# Reading a nanobody interface, edit by edit

A lone tryptophan sits on a strand in the binding site considered here, among a patchwork of helices, strands and loops. The target is the pyridoxamine 5'-phosphate oxidase putative domain-containing protein from Desulfomicrobiaceae, possibly just one domain of it, and the binder is a nanobody. All structures and binding outcomes below were computed, not measured.

Target sequence: MSDFVDTDVRTRALALMGAERSAVLALCHEGRPRCFQMAVALEAEGRRVYLATSQDSSKYSMLLACPWVCLFFSTARNRDSDPQHAATLEVQGVIEPVAGAHKLQARQLLVARHGALEQFLCNPGTRILAVRMTRLVLTERFQQVAVLDVDS

Starting nanobody: QVQLVESGGGLVQAGGSLRLSCAASESISSFFSVGWFRQAPGPEREFVATIELEGGGTYYRNSVKGRFTISRDNAKNTVYLQMNNMKPEDTAVYYCAARGDYISSSSKGPYYWGQGTQVTVSS

Residues are numbered sequentially along each chain, not by an antibody scheme. In the starting model, the binder's CDR2 lay against the target helix carrying Y60, S61 and L64. Its CDR3 stretched from target P67 and W68, the tryptophan, along I95 to A99 and on to H102. Each round edited the running best, initially this starting design.

## Round 1: R99Y and Y102F

The predicted binding call for R99Y with Y102F, both in CDR3, was a loss. Binder R99 had hydrogen-bonded to the backbone of target I95. Binder Y102 had packed on target R48, E96, V98 and H102, with hydrogen bonds to Y50 and H102.

The variant had no reliable placement on the target. Losing the guanidinium group or the hydroxyl could have mattered, but the pair did not separate them.

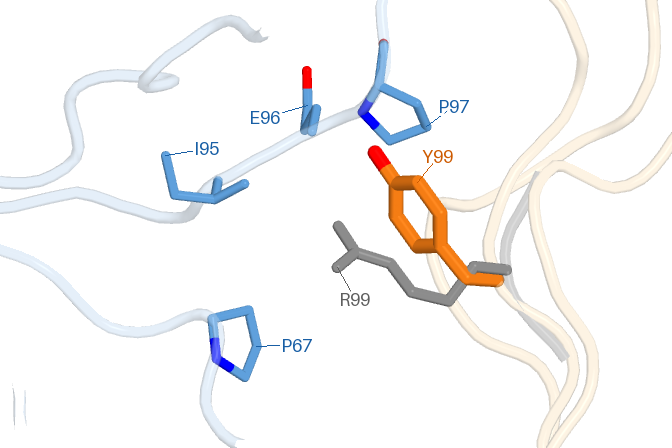
R99Y laid onto the earlier pose near target P67, I95, E96 and P97, with the old side chain gray, the new one orange and target residues blue. These views use one predicted model apiece and draw its polar contacts as dashes; the description keeps to bonds found in a majority of the models.

## Round 2: R99K and Y102T

The modeled complex suggested that R99K with Y102T, versus the running best, loosened binding. Again the binder could not be placed with confidence, so no new contacts could be read. Lysine keeps arginine's charge but lacks its flat array of hydrogen-bond donors, and threonine is much shorter than tyrosine. Either change might have been responsible.

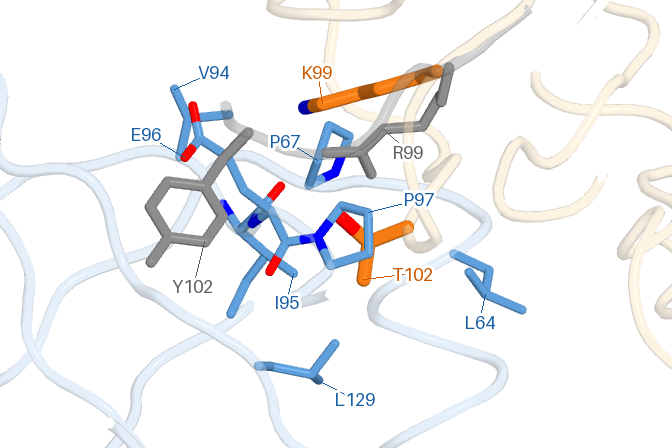
R99K and Y102T laid onto the earlier pose, near target L64, P67 and V94 to P97.

## Round 3: D101Y

The predicted interface after D101Y in CDR3 was plausibly more stable. The aspartate had packed only on target A99, whereas the tyrosine covered both P97 and A99. Elsewhere, binder F32 gained contact with target L64, binder R99 with target P67, and binder Y111 with target W68.

Proline and alanine offer nonpolar surface, which probably suits an aromatic ring better than a carboxylate. D101Y was carried forward.

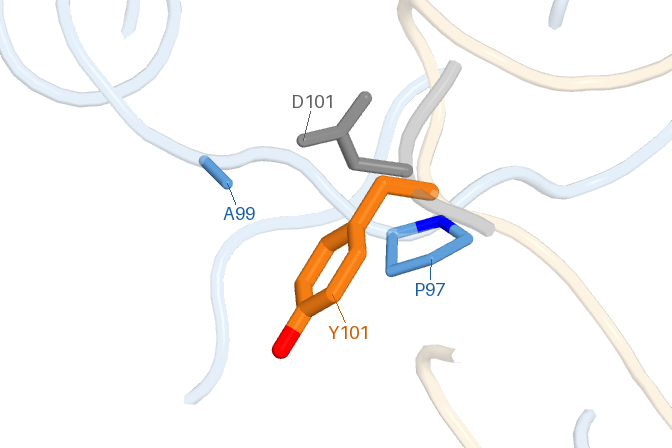
D101Y beside target P97 and A99.

## Round 4: Y111S

For Y111S in CDR3, the computed binding verdict was steady. The tyrosine had hydrogen-bonded to the backbone of target L64 and packed on P67 and W68, while the serine made no lasting contact. Binder P110 also left target P67 and W68, but binder Y102 gained packing on target Y50 and V98.

Those gains may have offset the losses, a reminder that a well-connected residue can be replaceable. The edit was not kept.

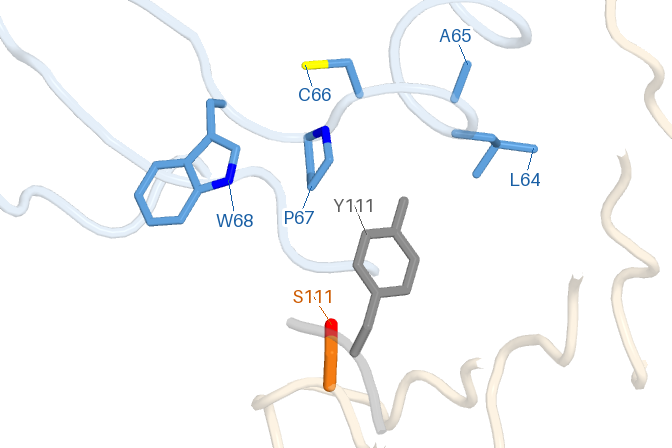
Y111S beside target residues L64 to W68.

## Round 5: I103Y and P110W

For I103Y with P110W, both in CDR3, the predicted call was a loss of binding. Neither isoleucine nor tyrosine at binder position 103 held a steady contact. Binder P110 had rested on target P67, W68 and V94, but its replacement packed on E96 instead, and binder Y111 lost target W68.

A compact proline may fit that nonpolar patch better than a bulky indole, although I103Y could have contributed. Both edits were dropped.

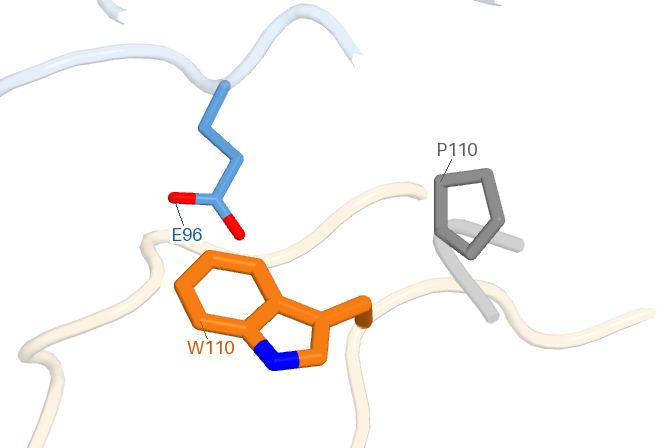
P110W near target E96, with the old binder laid onto the new pose.

## Round 6: R99N

Modeling suggested that R99N greatly loosened binding relative to the running best. The arginine had lain on target P67 while hydrogen-bonding to the backbone of I95. With asparagine, no dependable pose emerged.

This edit isolated binder position 99. Asparagine can donate hydrogen bonds but is probably too short to bridge these sites. A need for arginine's reach and head group would also fit rounds 1 and 2. R99 stayed.

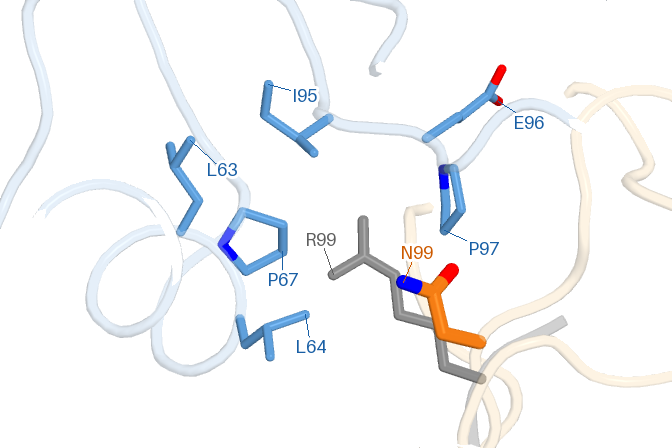
R99N among target L63, L64, P67 and I95 to P97.

## Round 7: Y102Q and S106W

After Y102Q and S106W in CDR3, the modeled interface was plausibly as stable as before. In the running best, binder Y102 packed only on target H102, and glutamine gave that up. At binder position 106, where serine had made no steady contact, tryptophan packed on target V94, R132 and T134.

One patch may have been traded for another. Neither edit was carried forward.

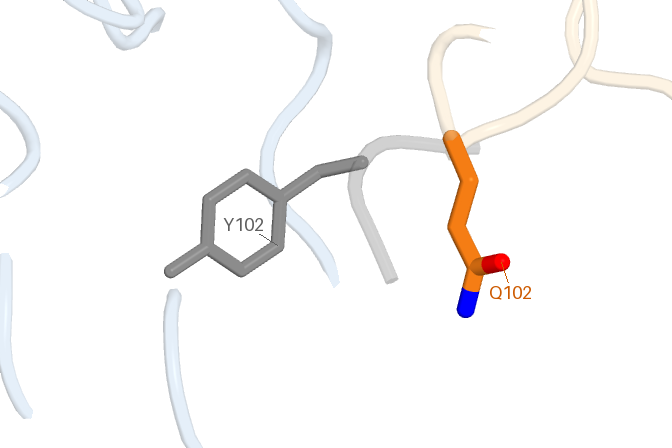
Y102Q, with the old binder laid onto the new pose and no target residue close enough to draw.

## Round 8: G55S and Y102M

With G55S in CDR2 and Y102M in CDR3, the predicted binding verdict was an improvement. The serine merely grazed target R127, where glycine had made no steady contact. The methionine went beyond tyrosine's contact with target H102, also packing on R48, Y50, E96 and V98 and forming a backbone-to-backbone hydrogen bond with P97.

Binder S104 gained a backbone hydrogen bond to target R47. Meanwhile, binder R99 lost target P67, and binder Y111 lost target L64 and W68. A flexible methionine may settle well among these side chains, but it was never tested without G55S. Both edits joined the running best.

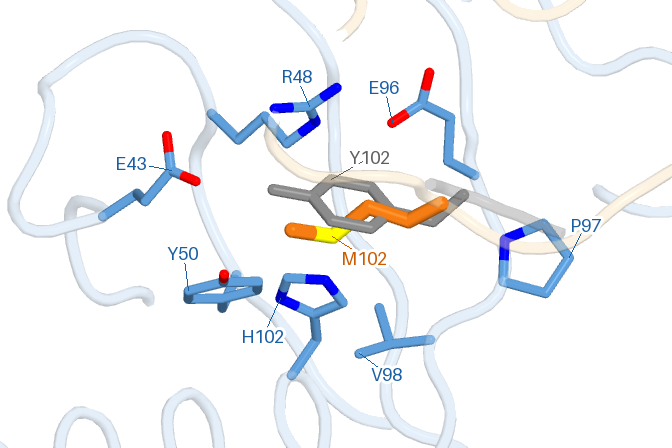
Y102M among target R48, Y50, E96, P97, V98 and H102.

## Round 9: Y59Q

The computed binding call for Y59Q in CDR2 was a loss. The tyrosine had spanned target Y60, S61 and L64, while glutamine retained only S61. A broad ring probably covers the aromatic and aliphatic face of this helix better than a slender amide does. Y59 stayed.

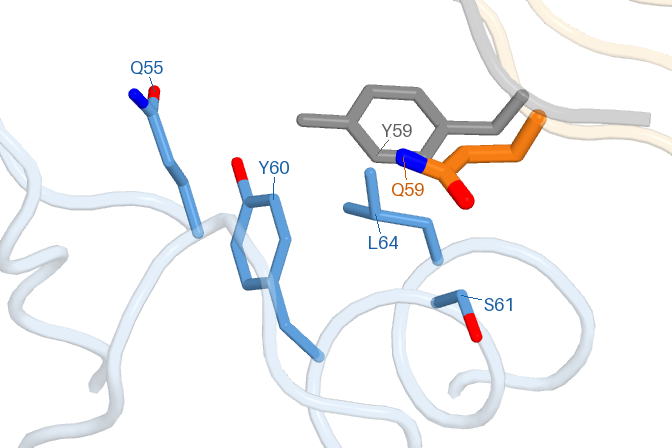
Y59Q beside target Q55, Y60, S61 and L64.

## Round 10: E52H and G109P

The model suggested that E52H in CDR2 with G109P in CDR3 sharply weakened binding. Binder E52 had packed on and hydrogen-bonded to target Y60 and formed a salt bridge with R127. Histidine only brushed Y60. Proline packed on target E96, where glycine had held no contact.

CDR3 contacts also shifted. Binder S105 and S107 gained backbone hydrogen bonds to target R48, and binder K108 reached target S152, while binder M102 lost target V98 and binder S104 lost target R47. Removing the carboxylate, stiffening the loop, or both could explain the drop. Neither edit was kept.

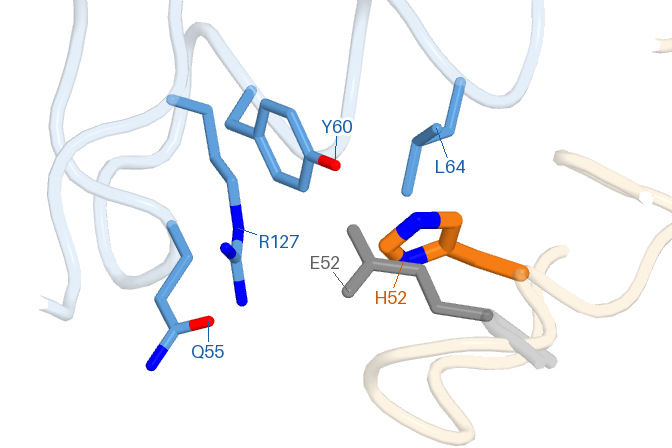
E52H beside target Q55, Y60, L64 and R127.

## Round 11: Y101S

The interface after Y101S was predicted to be less stable. The tyrosine had covered target P97, V98 and A99, whereas serine made only glancing contact with P97 and A99. Binder Y111 regained its hydrogen bond to target L64, but binder F32, Y59 and S104 lost target L64, S61 and R47, respectively.

Tyrosine had now outperformed both aspartate and serine, suggesting that this patch rewards a large ring. Y101 stayed.

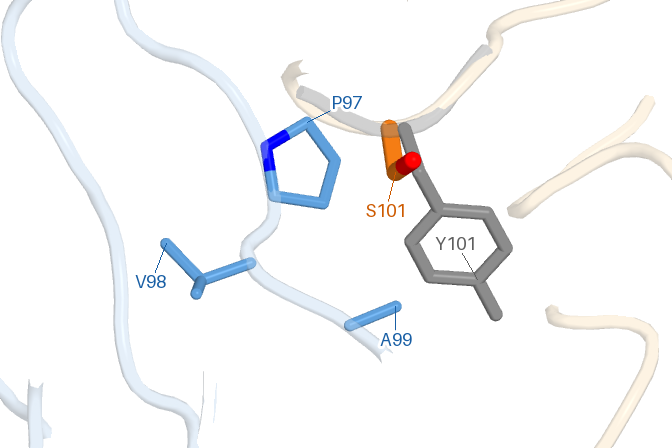
Y101S beside target P97, V98 and A99.

## Round 12: I103G and S104R

The modeled binding verdict for I103G with S104R, both in CDR3, was an improvement. Binder I103 and S104 had made backbone hydrogen bonds to target R48 and R47, respectively. Afterward, glycine lay in only faint contact with target R48 and H102, and arginine had no steady partner.

The contacts did not explain the gain. Glycine might have eased the loop's geometry, but that is speculation. Both edits were carried forward.

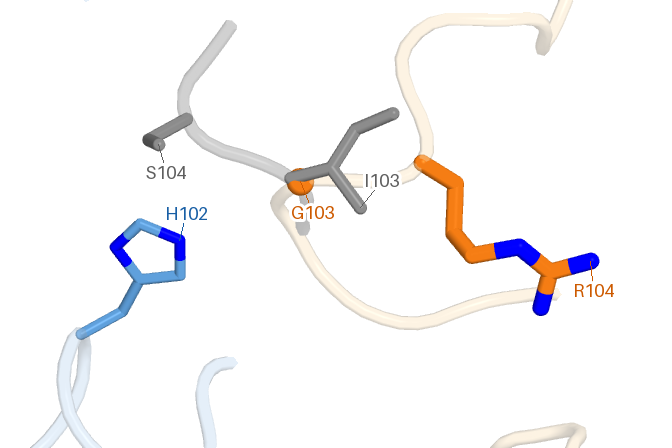
I103G and S104R near target H102, with the old binder laid onto the new pose.

## Round 13: F32E

The predicted binding call for F32E in CDR1 was a large loss. The phenylalanine had packed on target L64 and P97. With glutamate, the binder adopted a different pose, in which the new residue formed a salt bridge with target K103.

A charge is probably poorly tolerated between those nonpolar side chains, and the salt bridge did not make up the difference. F32 stayed.

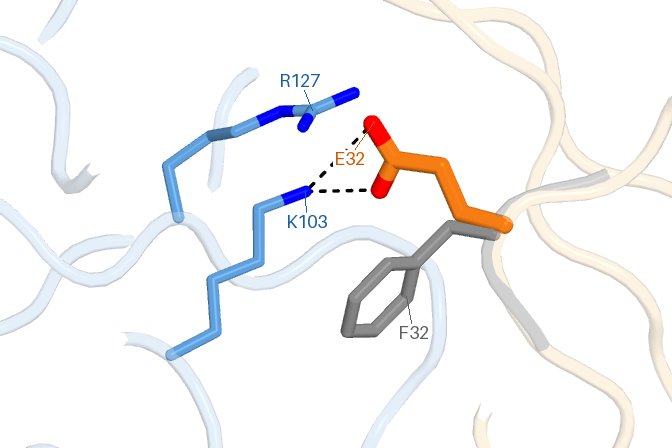
F32E near target K103 and R127, with the old binder laid onto the new pose.

## Round 14: M102F and G103S

The modeled complex indicated that M102F with G103S loosened binding. Phenylalanine kept methionine's contacts except the one with target Y50, and serine lost glycine's light touch on target R48 and H102. Binder R61 gained a salt bridge with target E30 and binder Y111 a hydrogen bond to target L64, while binder R99 lost one to the backbone of target L63.

A rigid ring may have fitted less snugly, or the loop may have needed glycine's freedom. Both edits were dropped.

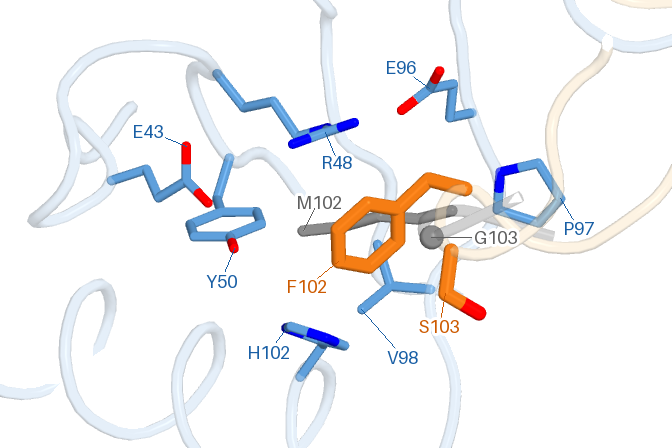
M102F and G103S near target R48, Y50, E96 to V98 and H102.

## Round 15: F32M and Y111I

After F32M in CDR1 and Y111I in CDR3, the predicted interface was far less stable. Binder F32 had packed on target L64 and P97, and binder Y111 on target P67. The variant yielded no trustworthy pose.

Rounds 4 and 13 make the loss of F32 the likelier cause, though isoleucine at 111 could have done harm that serine did not. Neither edit was kept.

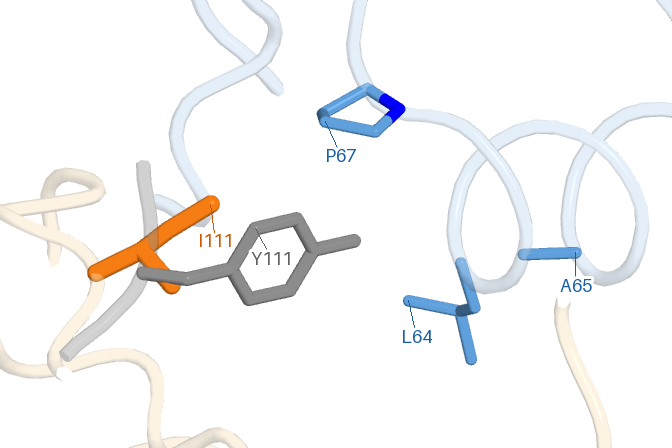
Y111I laid onto the earlier pose, near target L64, A65 and P67.

## What this target wants from a binder

The best design came from round 12 and carried G55S, D101Y, Y102M, I103G and S104R. It was predicted to bind far better than the start, with a confidently modeled interface.

Final nanobody: QVQLVESGGGLVQAGGSLRLSCAASESISSFFSVGWFRQAPGPEREFVATIELESGGTYYRNSVKGRFTISRDNAKNTVYLQMNNMKPEDTAVYYCAARGYMGRSSSKGPYYWGQGTQVTVSS

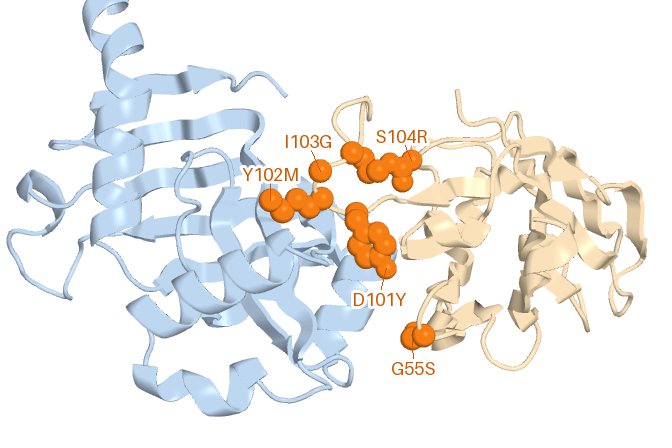
The whole final complex, with the target pale blue, the binder pale orange and side chains that differ from the start as orange spheres.

The predictions favor aromatic rings on the target's nonpolar patches: binder F32 on target L64 and P97, binder Y59 on the helix from target Y60 to L64, and binder Y101 on target P97 and A99. They also favor arginine at binder position 99, reaching the backbone of target L63 and I95.

With less certainty, because the edits came in pairs, they favor glutamate at binder position 52 beside target Y60, a flexible methionine at 102 among target R48, Y50, E96, V98 and H102, glycine at 103, and a compact proline at 110 on target P67, W68 and V94. Binder position 111 tolerated serine.

The models argue against a negative charge at binder position 32, a short side chain at 99, and smaller polar replacements for the tyrosines at 59 and 101.